# Design review: a helical minibinder for a putative pre-16S rRNA nuclease

A leucine on a target loop stood out at this site, lying within reach of both helices of the 77-residue starting minibinder. Beside it ran a short strand, flanked by helices bearing charged side chains. The target was a putative pre-16S rRNA nuclease from Planctomycetota.

Target sequence: MPTTTTTAEDGFPATGRLASVDYGTVRIGVAICDPDWILASPLEVHPVSTPEKDAQYFIDLAKSERIAAWVVGLPIHCDGGESDKSKESRKFAAWLKETTGLPTRLFDERFTTVAANAKIRQGKTTRKKTKQRVDAVAAQVLLESFLEACRYRGELAGHCLEDSTSDESLDDA

Starting binder: MSERERRLRRIENQLFFLEIRRKQYREDIIQLRRLLRKPGSPRREIRLEIRKIRFLIAFIKRRLRDFRRERRRVKAQ

Modelled complex:
């Protein structure tokens, strides 16, 4: 059978503008790419607020930037264990998918080569960069790594928003 | 913050990032050309990387033009 049913609920596109989200309890980093997945760039940092204001922010962002799908970072321990941060990221990704109605994937943040190169290159630039511009770099590295993984594999990277356990049913939404 | 102010901030951040990225790619081409001159270098792979980076630079230049135009438009509102 074709795999259409797995992509139907996930629905993650092969093209179209993506945004990545580096989830945090105080601040959320956002990056975006072009619709052809050529280049990821940092967009902004969103200060965490009330759930209602955060929902409106992501709904408005998805509309204004014409976002087709989300990529949420998944901070897994090097030993493969689930951390409290990774559990919170899974909850946030599910919330983001439900709130915006857009396909959402998790992506393992352990790919550090792009992050290391980005930090080395940032050390060569002037000090005049503002902290706020730099704060979205983690989200940009996440999105770059996702796009590179997709190109290398020749297929979508990341993980569908399956609940981490089979003892919790998924919504049909 | 107003929608206009938010849009301008996003545009300025994109311009800043793209200028830095273009400079970095130009430096990468310089280093790849130096590597290309070394005996035994993987010439085919290096030339492919140079072509890829040239495409990315051209793409960045187009994005810079588009964002600069959008900045003018938003500021005129």
């Amino acid at each position: 059978m074709p795999t259409t049913t797995t992509t139907a609920e996930d629905g993650f596109p092969a093209t179209g503008r993506l945004a990545s989200v580096d989830y945090g309890t105080v601040r959320i980093g956002v990056a975006i790419c072009d619709p052809d997945w050529i280049l990821a760039s940092p967009l902004e940092v969103h200060p965490v607020s009330t759930p209602e204001k955060d929902a409106q922010y992501f709904i408005d962002l998805a509309k204004s930037e014409r976002i087709a799908a989300w990529v949420v970072g998944l901070p897994i321990h090097c030993d493969g264990g689930e951390s409290d941060k990774s559990k919170e990221s899974r909850k946030f990704a599910a919330w983001l998918k439900e709130t915006t109605g857009l396909p959402t994937r998790l992506f393992d943040e352990r790919f550090t080569t792009v992050a290391a190169n980005a930090k080395i290159r940032q050390g060569k630039t002037t000090r005049k960069k503002t902290k706020q511009r730099v704060d979205a770099v983690a989200a940009q590295v996440l999105l770059e790594s996702f796009l590179e993984a997709c190109r290398y594999r020749g297929e979508l990277a990341g993980h569908c928003l399956e609940d981490s356990t089979s003892d919790e049913s998924l919504d049909d939404a | 913050m107003s929608e206009r102010e938010r849009r301008l901030r996003r545009i300025e951040n994109q311009l800043f990032f793209l200028e830095i990225r273009r400079k970095q790619y130009r430096e990468d081409i310089i280093q790849l050309r130096r590597l290309l001159r070394k005996p035994g270098s993987p010439r085919r792979e290096i030339r492919l990387e140079i072509r890829k980076i040239r495409f990315l630079i051209a793409f960045i230049k187009r994005r810079l033009r588009d964002f600069r135009r959008e900045r003018r438009r938003v500021k005129a509102q």

All structures and binding changes were computed rather than measured, reflecting how a predictive model judged each variant's interface. Each candidate was made from the parent, meaning the best design up to that point.

1. Y25I with F55L was predicted to impair binding. In the parent, Y25 on the first helix grazed target L39, and F55 on the second rested against target I38. The candidate could not be placed confidently on the target. Smaller aliphatic side chains may have covered this hydrophobic loop less well than the rings, though neither mutation was tested alone.

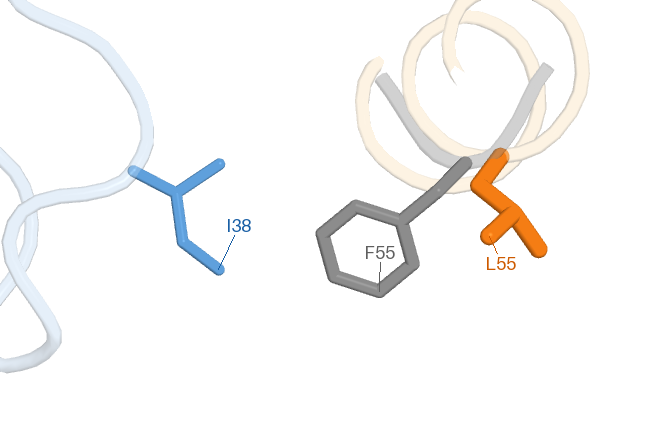
F55L is shown beside target I38, with the old side chain in gray, the new one in orange and the target in blue. Dashes in these pictures mark polar contacts in a single prediction; only those that persist from model to model count as bonds in the text.

2. R10W with Q24W was predicted to be strongly deleterious. On the binder's first helix, R10 had lain along target L43 and E44 and formed salt bridges with E44 and E65, while Q24 only brushed target R121. No reliable pose emerged. Tryptophan cannot pair with carboxylates as arginine does, so the lost charge was a plausible cause.

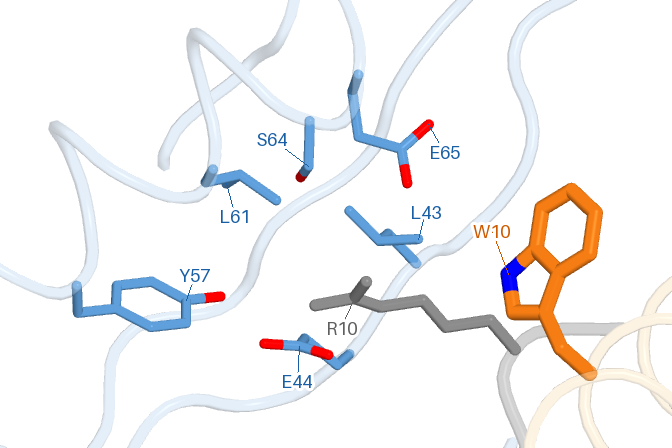
R10W is shown among target L43, E44, Y57, L61, S64 and E65.

3. For I20L with Q24R, the prediction was impaired binding. I20, on the binder's first helix, had packed against target T125 and K129. The candidate's placement was uncertain, leaving the cause open: leucine's different branching may have fitted less well, or the new arginine may have been repelled by target R121.

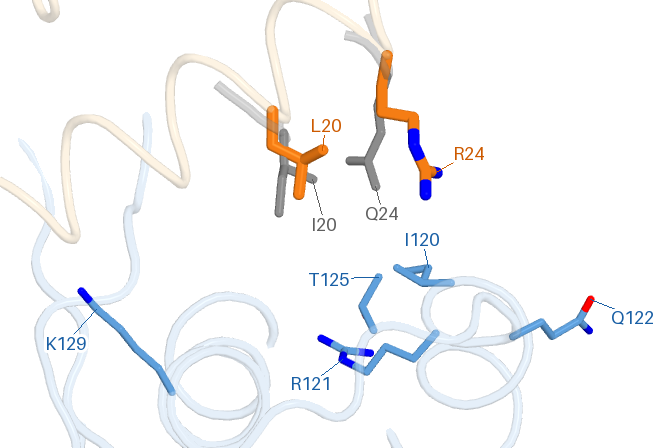
Q24R and I20L appear with target I120, R121, Q122, T125 and K129.

4. F67L was predicted to be neutral. Neither side chain at this second-helix position made a lasting contact with the target. Elsewhere, binder F17 gained packing against target R133 and V137 but left S41, and binder Q14 lost its hydrogen bonds to target S41 and the P42 backbone. These changes may have offset each other, and the mutation was not kept.

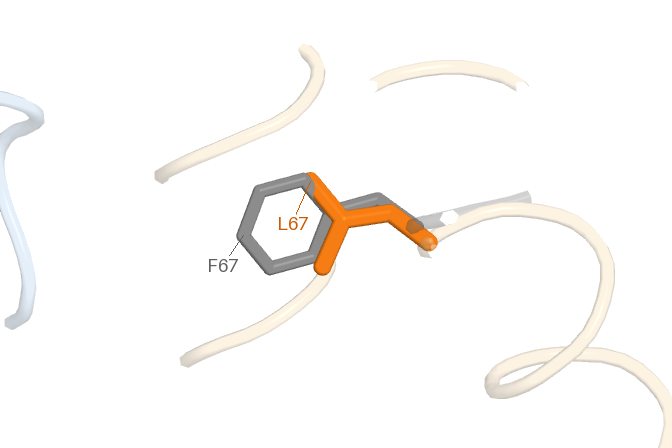
F67L is shown with no target residue near enough to draw.

5. D28E with F59R was predicted to impair binding severely. Binder D28, on the first helix, had formed a salt bridge with target R121, and F59, on the second, had covered target D34, I38 and L39. The model found no dependable arrangement. Since glutamate preserved the negative charge, the likelier problem was replacing a ring with a charged group beside hydrophobic residues.

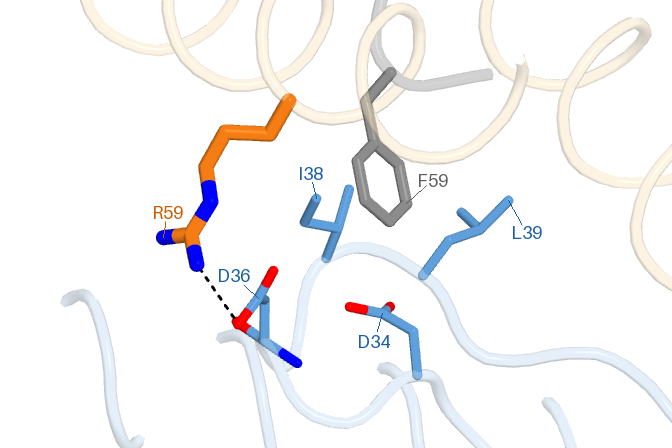
F59R is shown against target D34, D36, I38 and L39.

6. Combining I20H and I60K was predicted to be highly deleterious. The parent's I20 had contacted target T125 and K129, while I60 on its second helix sat against target L39. Both hydrophobic side chains became polar, and no pose could be trusted. Burying a lysine charge against leucine would be costly, although the histidine may also have contributed.

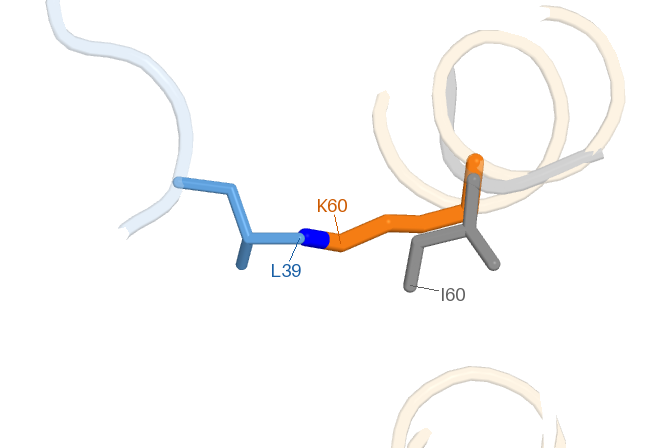
I60K is shown near target L39, with the variant laid onto the parent's pose.

7. R7Y with Q24Y was predicted to be deleterious. R7, early in the binder's first helix, had made a salt bridge with target E65, which tyrosine could not replace. Q24Y added bulk where the binder had only skimmed target R121. Without a well-defined complex, the effects could not be separated.

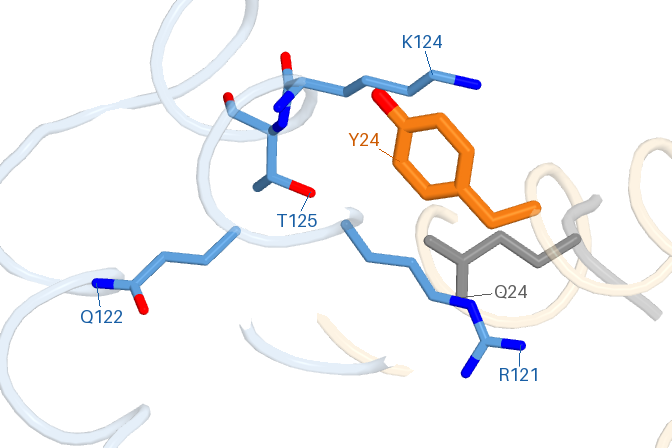
Q24Y appears beside target R121, Q122, K124 and T125.

8. R21E with F59L was predicted to impair binding greatly. R21 on the binder's first helix had paired with target E144, so reversing its charge probably turned attraction into repulsion. F59L also removed the ring lying over target D34, I38 and L39. The candidate's position was unresolved, and either mutation could have mattered.

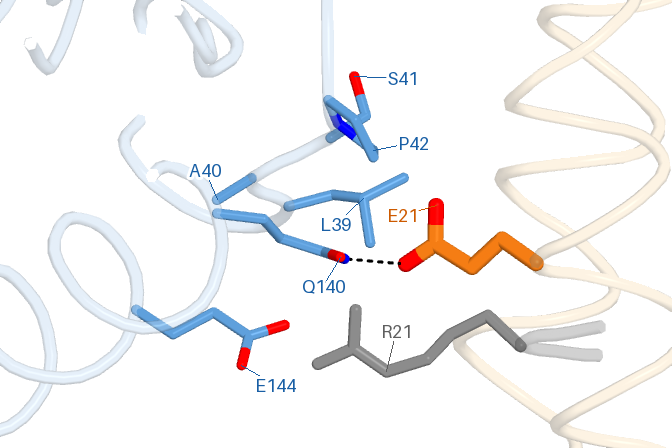
R21E is shown with target L39, A40, S41, P42, Q140 and E144.

9. F16W with R34A was predicted to improve binding greatly. Binder F16 had packed against target K129 and R133, and W16 retained the R133 contact. Position 34, farther along the first helix, had no persistent contact before or after. A broad indole can stack favorably against arginine, but the contacts alone did not explain the gain, and neither mutation was isolated. This candidate became the parent.

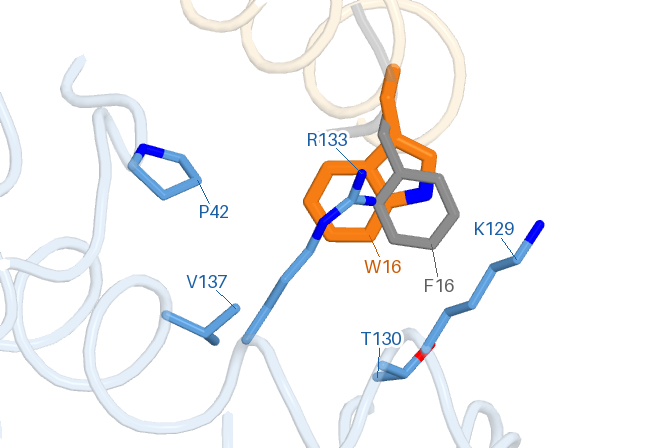
F16W is shown among target P42, K129, T130, R133 and V137.

10. R10K with Q24W was predicted to be strongly deleterious. Binder K10 kept the salt bridge to target E65 but lost arginine's bridge to E44 and its packing on L43 and E44. Binder position 24 engaged the target in neither form. This suggested that positive charge alone was insufficient at position 10, where arginine's longer reach and broad guanidinium group could span the glutamates.

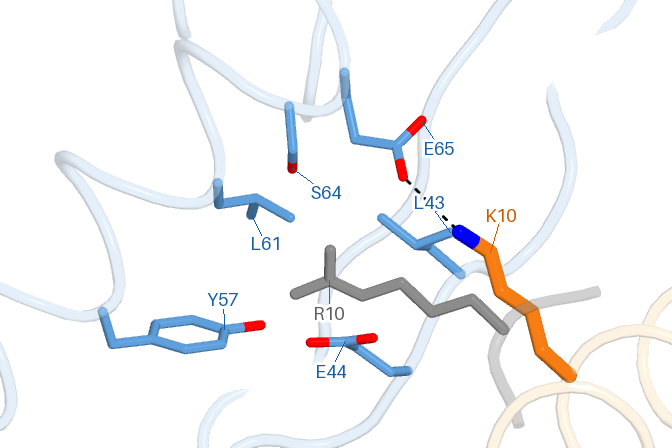
R10K appears with target L43, E44, Y57, L61, S64 and E65.

11. On its own, Q24Y was predicted to impair binding. The parent's glutamine had no stable partner, whereas the tyrosine packed against target K124 and T125. The added contact did not account for the decline, though fitting a bulky ring against this polar loop may have carried a cost.

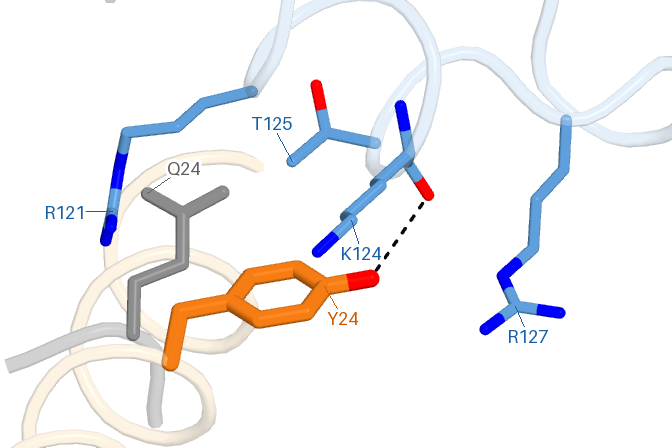
Q24Y is shown near target R121, K124, T125 and R127.

12. W16E with Q24Y was predicted to impair binding severely. Binder E16 formed a salt bridge with target R133 in place of tryptophan's packing, and Y24 leaned on target R121. The decline exceeded that for Q24Y alone, implying that a large aromatic face served position 16 better than a complementary charge.

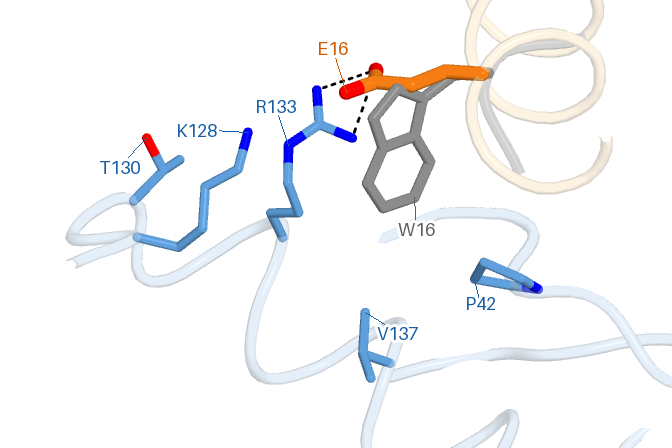
W16E is shown with target P42, K128, T130, R133 and V137.

13. Together, F17H and R21W were predicted to be highly deleterious. F17 on the binder's first helix had nestled against target S41, P42 and Q140, while R21 in this parent only grazed Q140. No convincing pose was obtained. The smaller, more polar histidine may have filled the space between strand and helix poorly, but the bulk of W21 could not be ruled out.

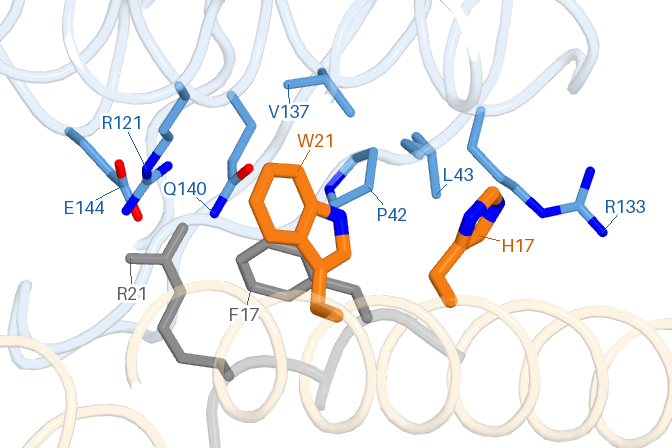
F17H and R21W appear among target P42, L43, R121, R133, V137, Q140 and E144.

14. The single mutation F59A was predicted to be deleterious. Alanine still touched target L39 but no longer reached D34 or I38, and binder Q14 lost its hydrogen bond to the target P42 backbone. The ring's breadth across the loop therefore seemed useful, consistent with the earlier candidates carrying arginine or leucine here.

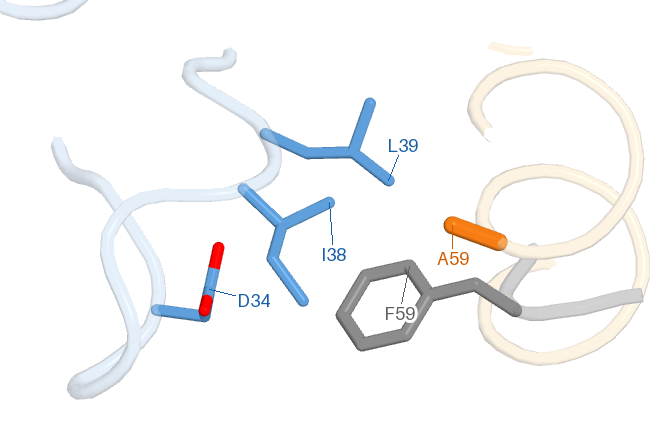
F59A is shown beside target D34, I38 and L39.

15. N13Y with Y25W was predicted to impair binding. N13 on the binder's first helix had hydrogen-bonded to target R133 and the L43 backbone. Tyrosine instead packed against target P42, L43, E44, R133 and A136 and bonded to the R133 backbone, while binder W25 settled on target L39. The wider packing may not have repaid the loss of asparagine's compact polar link, although W25 could have shared responsibility.

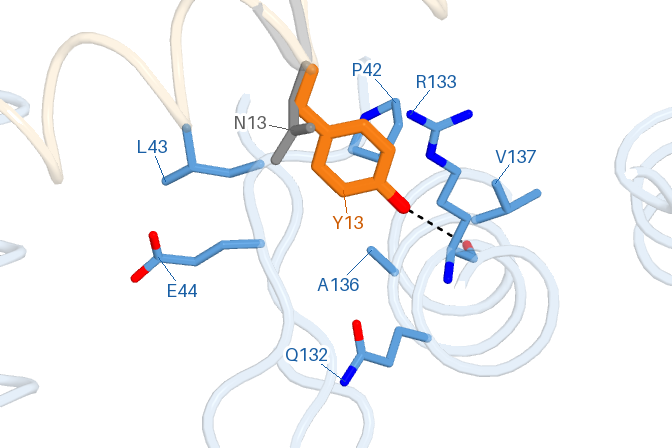
N13Y is shown among target P42, L43, E44, Q132, R133, A136 and V137.

16. R21M was predicted to be beneficial. The parent's arginine had only brushed target Q140, and methionine made no consistent contact, so no new interaction explained the result. One possibility was that a neutral, helix-friendly side chain avoided holding a poorly paired charge near the interface. M21 joined W16 and A34 in the new parent.

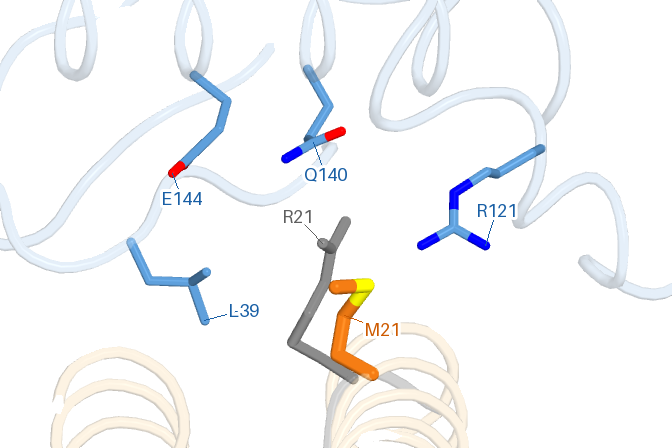
R21M appears with target L39, R121, Q140 and E144.

17. W16F with F17W was predicted to impair binding. Binder F16 kept target R133 but lost V137, which W16 had reached in this parent. W17 held target P42 while trading S41 and Q140 for R133 and V137. The pose shifted: binder M21 met target L39 and S41, and binder R10 gained a hydrogen bond to target S64 but lost its packing on L43 and E44. The smaller ring at position 16 or the displacement of R10 may have been responsible.

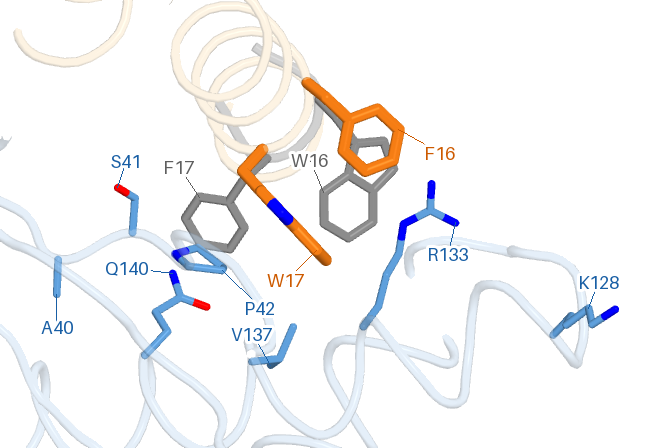
F17W and W16F are shown with target A40, S41, P42, K128, R133, V137 and Q140.

18. F17W with L18Y was predicted to improve binding. With W16 still beside it, binder W17 preserved phenylalanine's contacts with target S41, P42 and Q140, reached K119 and V137, and hydrogen-bonded to the A40 backbone. Binder L18 had just skimmed target L39, whereas Y18 packed against L39 and S41. L56 on the binder's second helix also came to rest on target L39. The indole's larger surface and NH donor, together with fuller coverage of the leucine, offered a plausible explanation, though neither mutation could be credited alone. Both were kept.

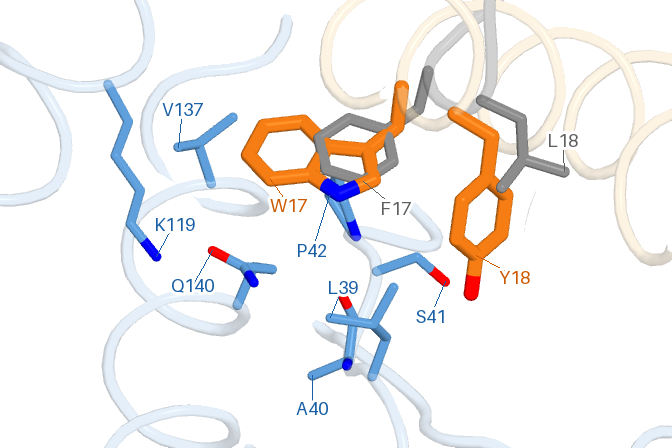
F17W and L18Y are shown with target L39, A40, S41, P42, K119, V137 and Q140.

Candidate 18 was the best design overall, carrying F16W, F17W, L18Y, R21M and R34A. Its interface was modelled with confidence, and its predicted binding was far better than that of the starting design.

Final binder: MSERERRLRRIENQLWWYEIMRKQYREDIIQLRALLRKPGSPRREIRLEIRKIRFLIAFIKRRLRDFRRERRRVKAQ

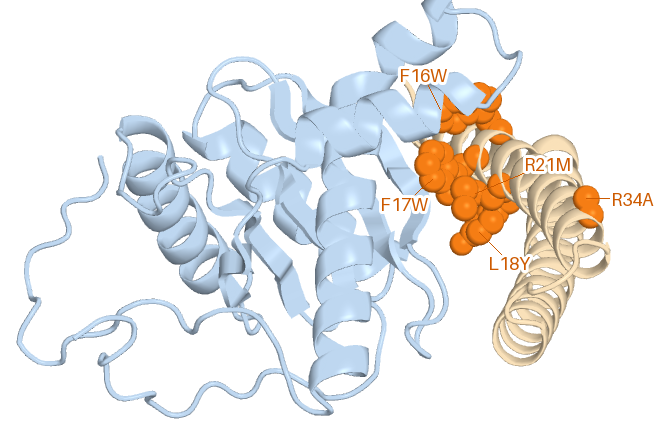
The whole final complex is shown with the target in pale blue, the binder in pale orange and the side chains that differ from the start as orange spheres.

The predictions favored an aromatic center on the binder's first helix: W16 against target T125, R133 and V137, W17 between the target's strand and helices, and Y18 over target L39 and S41. Context mattered, since W17 featured in a gain alongside W16 and Y18 but in a loss alongside F16 and L18. On the second helix, the preferred designs kept hydrophobic F55, L56, F59 and I60 around target I38 and L39, with the most direct evidence supporting a ring at position 59.

The favored polar contacts came from binder R7 and R10 facing the target's acidic E44 and E65 patch, and from the amides of binder N13 and Q14 bonding to the strand's backbone. Methionine was preferred to arginine at binder position 21. The predictions argued against tyrosine at position 24, an acid at 16 and alanine at 59, and, less certainly because the mutations came in pairs, against replacing R10 or putting charges beside the target's L39 loop. Added contacts alone were no guarantee of better predicted binding.